# Mutations in a minibinder against a PTS EIIB type-2 domain

The target was a PTS EIIB type-2 domain-containing protein from the Terrabacteria group.

Target sequence: MKKVYLVCGTGIATSSILRVKIEEYLYDHNMQATVQQLRVAELNPGLIDADVIVSTTAIPPEIQEKAPVVDGIPLITGIGEQEALQKVLEILKAKP

Starting binder sequence: SDERKENIKLGLTIILDDLKEVGGDPDLIDEGEAVIDNDDDEDFEEKVEKTYKKIKAAIDAALS

Backbone model:
Amino acid sequence: MKKVYLVCGTGIATSSILRVKIEEYLYDHNMQATVQQLRVAELNPGLIDADVIVSTTAIPPEIQEKAPVVDGIPLITGIGEQEALQKVLEILKAKP
Amino acid sequence: SDERKENIKLGLTIILDDLKEVGGDPDLIDEGEAVIDNDDDEDFEEKVEKTYKKIKAAIDAALS
């Protein structure tokens, strides 16, 4: 089972919309994954168990060393949305 | 559509807030806000994409 961290600097309503977009895309592409919503302050470099992080806010460099980061702003704007979702899928597919 | 423009402005606003939080270049902040204020320009989405990339790069540099 793959795991996606969704890290948003915005309010909970925007985070829920992004979670659904990610979940629906991965489901439609037969990728079994869970999406866990986190705030930046909840990220612990010693406990990163995500296969990919999707973030709408700046991620500290020490976290970026632990997992691939995909920019989530395209999921909000719709500009480059499909490319961002495809990148998430490709990263998850490359994981054992 | 008006919904698409609002979503685009929301995304740019979010990353602008990050740029402000890291003490980013005021001229770049002003550039981003001007793009938001001129959402009726024919090249609005192109400007958003270009400005977004600049802002993202500036945030990454500030955090490195």

All structures and binding outcomes described here were predicted by a model, not measured.

## I8E and E45A

The first mutant altered binder I8, which rested against target T77 and I79 from helix 1, and E45, which grazed I79 from helix 3. The prediction read as a large loss in affinity, and the starting design remained the parent. No reliable bound structure emerged. Placing a charge against the nonpolar I79 was a plausible cause, although E45A may have contributed.

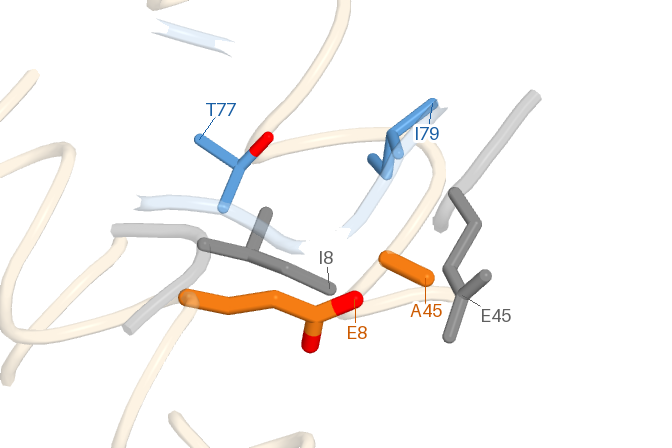
I8E and E45A near target T77 and I79, with old side chains gray, new ones orange and target residues blue. Dashes in these pictures mark polar contacts in a single prediction; the discussion ignores those that don't recur across predictions.

## I8L and D18N

Binder I8, beside target T77 and I79, was next mutated with D18, a helix 1 residue hydrogen-bonded to target T57 and the A58 backbone. The computed binding verdict was strongly favorable, and this mutant became the parent.

L8 preserved the isoleucine's contacts. N18 still bonded to T57 but switched its backbone partner to target T56, while binder I15 settled against target I73. Unlike a carboxylate, an amide can donate hydrogen bonds as well as accept them, which may have suited this loop.

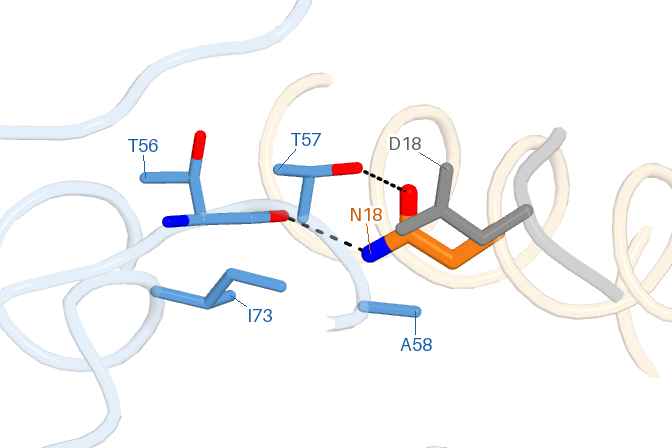
D18N with target T56, T57, A58 and I73.

## N18D and E21A

Binder N18, bonded to target T56 and T57, reverted to aspartate, and E21, at the fringe of T57, became alanine. Per the model, the pair probably impaired recognition severely, and it was dropped. The backbone bond returned to target A58, A21 made no lasting contact, and binder I15 left target I73. This reversal pointed to the amide's value without isolating it.

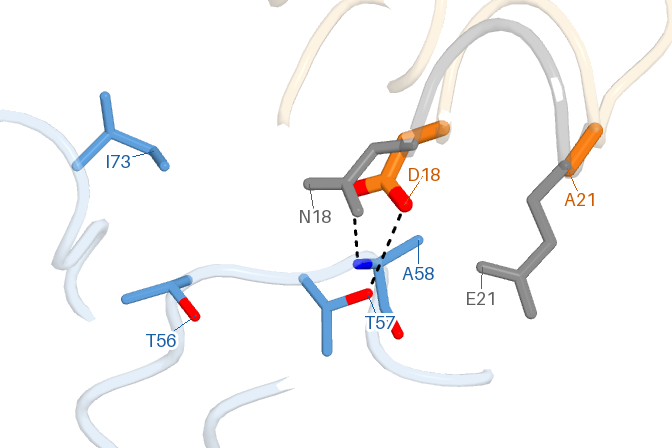
N18D and E21A with target T56, T57, A58 and I73.

## N7Y and Y52R

Binder N7 in helix 1 brushed target I76 and T77, while Y52 in helix 3 hydrogen-bonded to target D71 and leaned on I73. The mutant's predicted binding outlook was negative, so the parent stood. Y7 stayed peripheral, and R52 formed a salt bridge with D71 and kept touching I73, but binder I15 lost its contact. An ion pair may have been a poor exchange for a rigid aromatic ring.

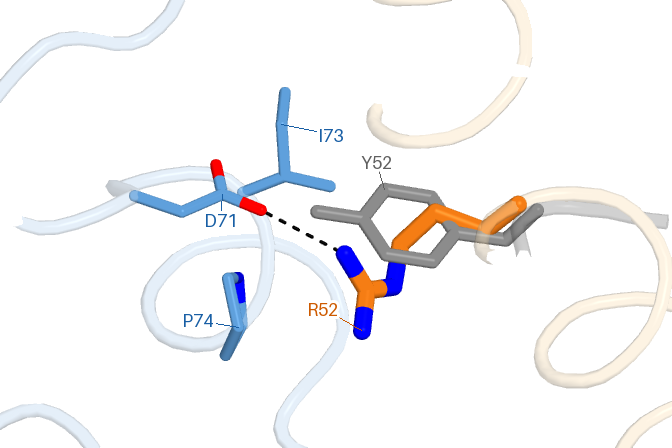
Y52R with target D71, I73 and P74.

## I14F and E49F

Phenylalanine replaced both binder I14, against target I73 in the parent, and E49, against target I79. Judged against the parent, the modelled hold on the target was much looser, and neither mutation was kept. The binder could not be placed with confidence, perhaps because one or both rings were too bulky.

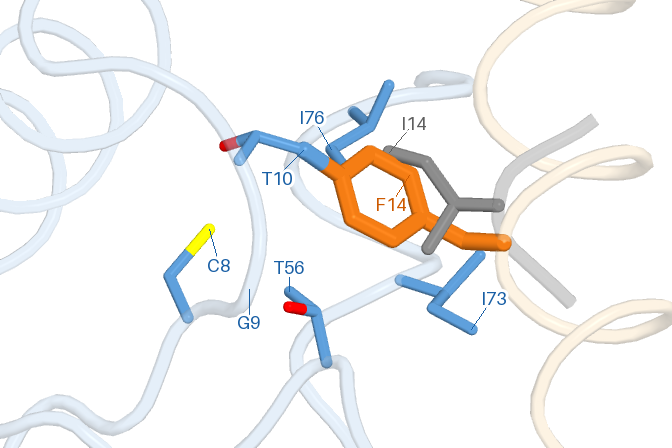
I14F with target C8, G9, T10, T56, I73 and I76.

## G11A and V48L

Binder G11 in helix 1 lightly touched target I73, I76 and T77, whereas V48 in helix 3 had no persistent contact in this parent. What the mutations produced was far weaker predicted binding, and both were discarded. No dependable complex was obtained. Glycine may have let the helix approach so closely that even a methyl group intruded.

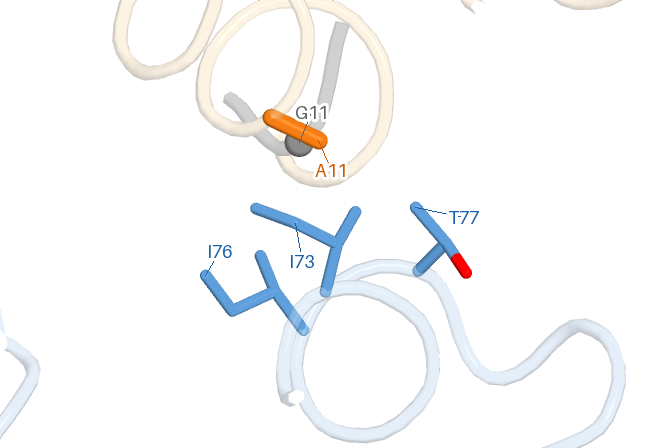
G11A with target I73, I76 and T77.

## N7I and G11A

G11A, facing target I73, I76 and T77, recurred with a mutation of binder N7, which skimmed I76 and T77. The computed result read as a steep drop in affinity, leaving the parent in place. Again the binding mode was unresolved, and suspicion fell on the shared G11A.

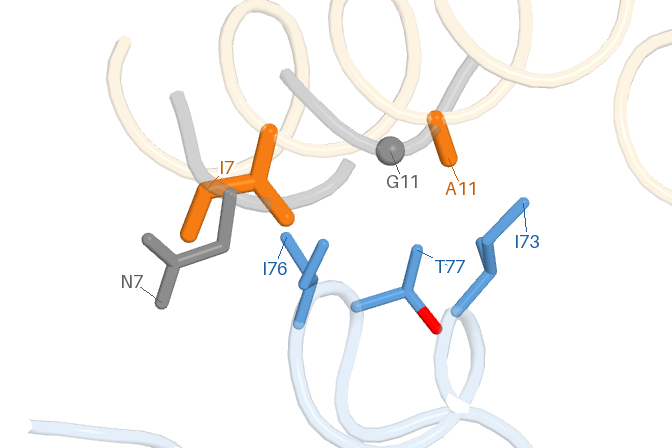
N7I and G11A with target I73, I76 and T77.

## I15V and N18G

This mutant shortened binder I15, which lay on target I73, and removed the N18 side chain that bonded to target T56 and T57. The predicted verdict on binding was unfavorable, and the parent was retained. Neither new residue held a steady contact. Losing the hydrogen bonds probably mattered, and a new contact between binder I14 and target T10 did not compensate.

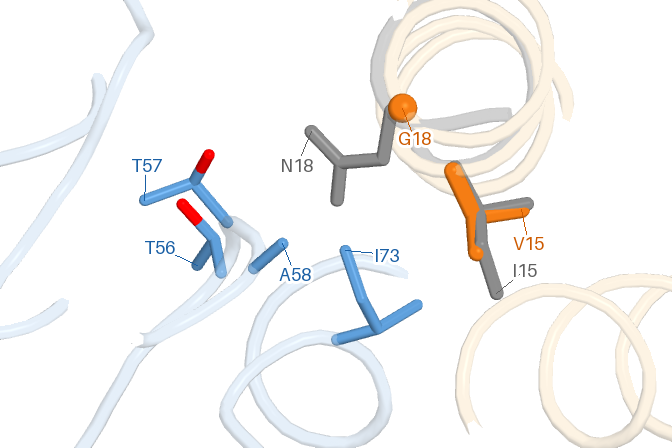
N18G and I15V with target T56, T57, A58 and I73.

## R4K and E45T

Binder R4, early in helix 1, made glancing contact with target T77 and I79, as E45 did with I79. According to the model, the mutations probably left recognition intact, and the parent was unchanged. K4 lost touch with the target and T45 remained marginal, suggesting that neither original side chain was essential.

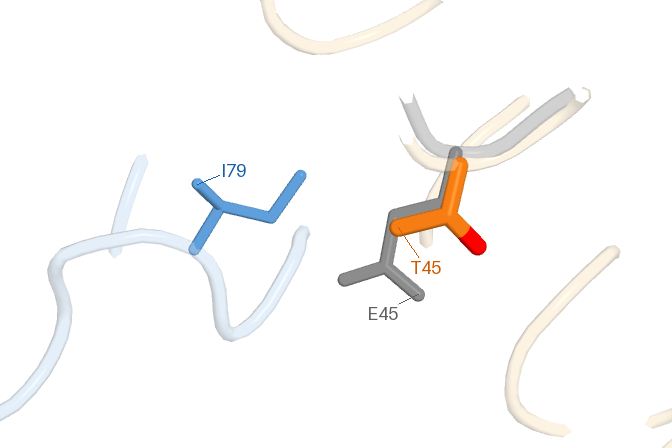
E45T with target I79.

## K56R and L63F

In binder helix 3, K56 lay against target D71 and L63 against target A58. With both mutated, the computed outlook for binding was negative, and the pair was set aside. R56 gained a salt bridge with D71 and F63 still met A58, so the contacts did not explain the loss.

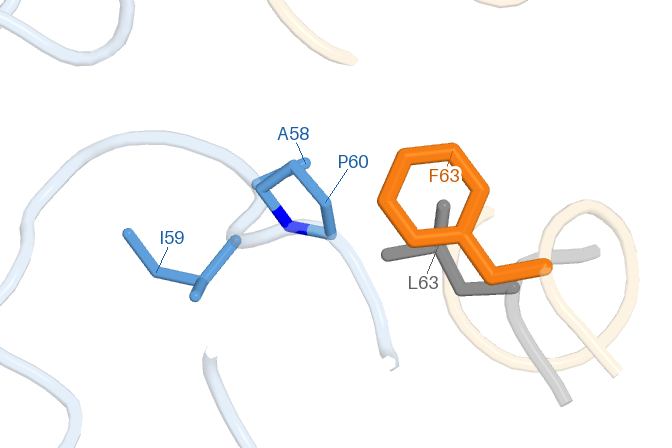
L63F with target A58, I59 and P60.

## I15V and L16I

Binder I15, on target I73, was shortened again, now with a mutation of its neighbor L16, which had no regular target contact. Compared with the parent, the predicted hold was firmer, and both mutations were carried forward. V15 only grazed I73 and I16 stayed off the interface, leaving the gain unexplained. The result did suggest that N18G had been the liability in the earlier I15V mutant.

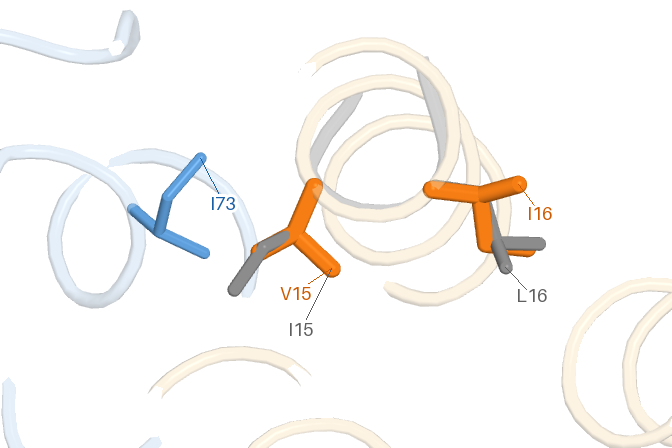
I15V and L16I with target I73.

## G11W and L63S

Binder G11 still sat close to target I73, I76 and T77, and L63 now loosely bordered target A58, I59, P61 and Q64. Their replacement produced much weaker modelled binding and was not adopted. No credible docked arrangement appeared. Tryptophan probably overfilled the space at position 11, while serine may have given up useful nonpolar surface.

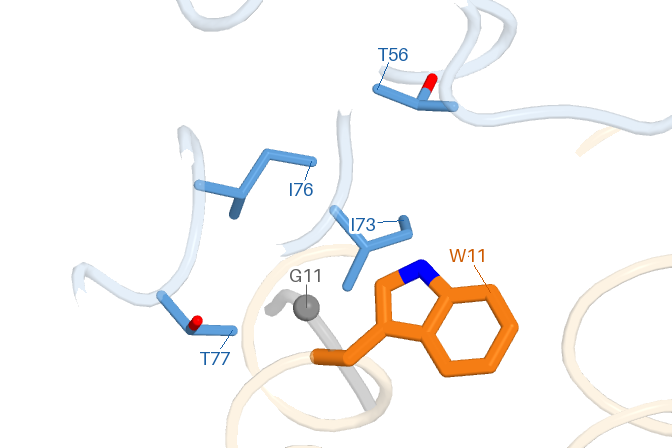
G11W with target T56, I73, I76 and T77.

## R4T and K56Y

Before mutation, binder R4 just reached target T77, and K56 rested on target D71. The model's reading was a large loss in affinity, so the parent stayed. T4 had no stable contact and Y56 remained against D71. These small contact changes did not account for the loss, though removing positive charge opposite an acidic residue may have played a part.

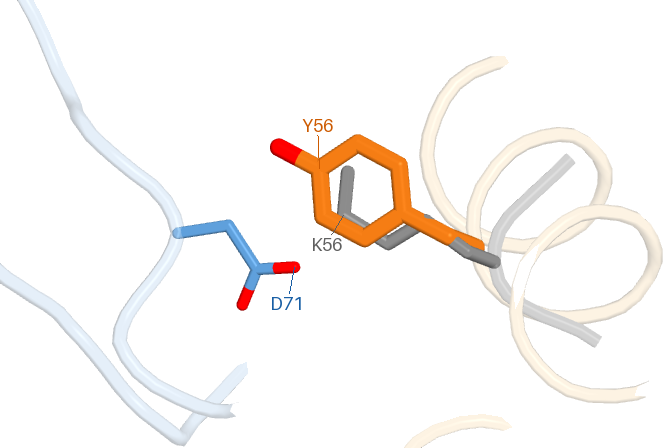
K56Y with target D71.

## D2N and V15S

Binder D2, at the start of helix 1, had no consistent target contact, and V15 only brushed target I73. For this pair the predicted binding verdict was favorable, making it the new parent. N2 remained uninvolved and S15 marginal, but binder L63 came to rest on target P61. A subtle shift in the binder's seating was possible, although neither mutation could be credited alone.

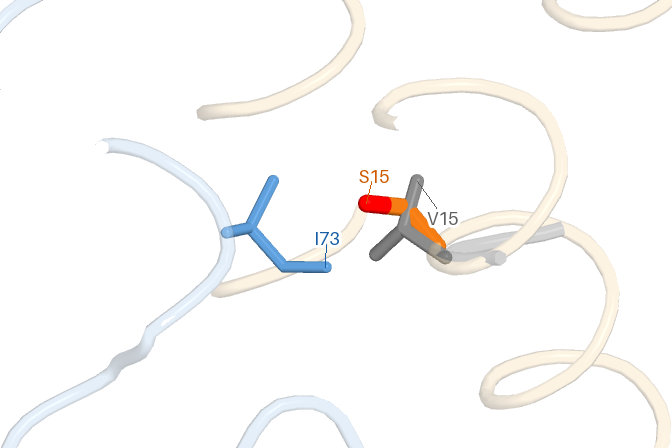
V15S with target I73.

## E49W and Y52V

In helix 3, binder E49 lay against target I79, while Y52 contacted target I73 and hydrogen-bonded to D71. In the model, these mutations probably impaired recognition greatly, and they were rejected. The binder's placement became uncertain. Valine could supply neither tyrosine's reach nor its hydroxyl, and tryptophan may have crowded the I79 loop.

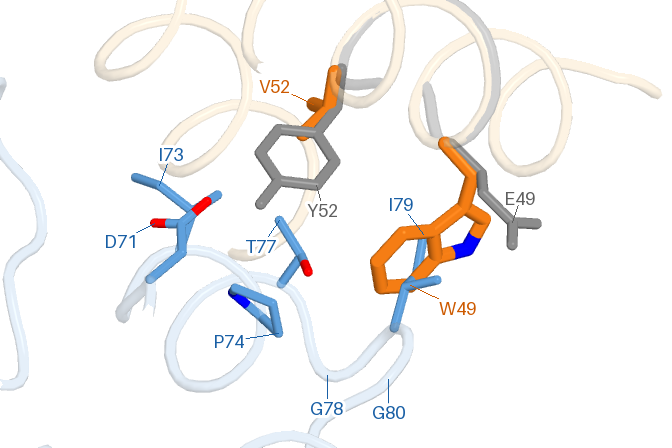
E49W and Y52V laid onto the parent's pose, with target D71, I73, P74, T77, G78, I79 and G80.

## N18E and E21A

Glutamate replaced binder N18, the partner of target T56 and T57, and alanine replaced E21 at the edge of T57. The modelled binding outlook was negative, and the parent was kept. E18 bonded to T57 and the target A58 backbone, as aspartate had, and A21 lost contact. Both acids thus forfeited the T56 bond, a likely cost, though both mutants also carried E21A.

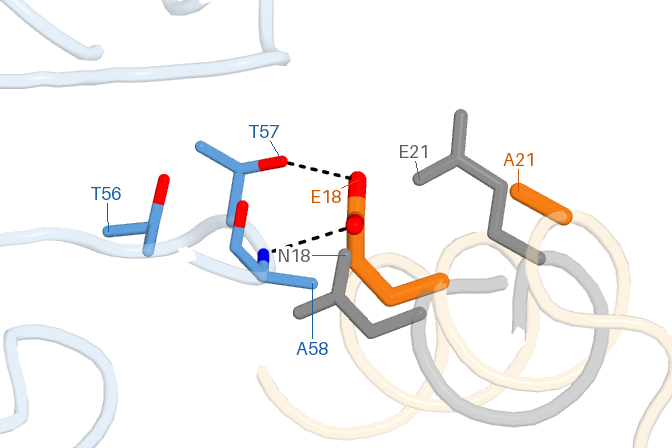
N18E and E21A with target T56, T57 and A58.

## G11A and S15I

Binder G11, near target I73, I76 and T77, gained a methyl group, and S15, which skimmed I73, reverted to isoleucine. Relative to the parent, the computed hold was far looser, and the mutant was discarded. A11 pressed on I76, I15 made no steady contact, and binder L63 left target P61. The methyl group may have propped the helix away from the surface.

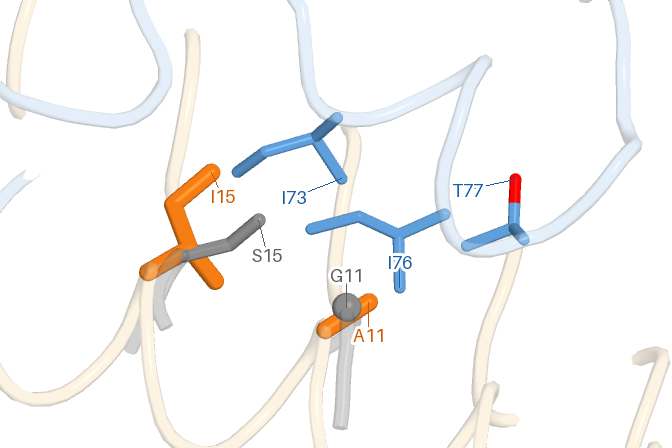
G11A and S15I with target I73, I76 and T77.

## The final design and the target's preferences

The best design carried D2N, I8L, I15S, L16I and D18N, and was predicted to bind far better than the start, with a confidently modelled interface.

Final binder sequence: SNERKENLKLGLTISIDNLKEVGGDPDLIDEGEAVIDNDDDEDFEEKVEKTYKKIKAAIDAALS

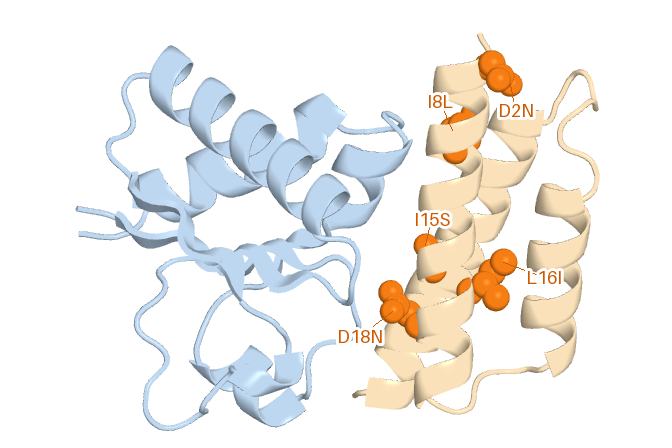
The final complex, with the target pale blue, the binder pale orange and side chains that differ from the start as orange spheres.

On binder helix 1, the predictions favored aliphatic side chains over the target's largely nonpolar patch: L8 on target T77 and I79, L10 on I76, and I14 on T56 and I73. They also favored glycine at binder position 11 and an amide at 18 that bonded to target T57 and the T56 backbone. A small residue sufficed at binder position 15.

On helix 3, the favored arrangement had binder Y52 spanning target D71 and I73 with its hydroxyl and ring, K56 beside D71, and L63 on A58 and P61. Binder E45 and E49 flanked target I79, with threonine tolerated at 45.

Because mutations came in pairs, individual liabilities remained inferences. The predictions most consistently disfavored enlarging binder G11. They also argued against a negative charge at 8, an acid or glycine at 18, replacement of Y52, and bulky aromatics at 14, 49, 56 or 63. Mutants that gained an arginine salt bridge to target D71 were still predicted to bind worse.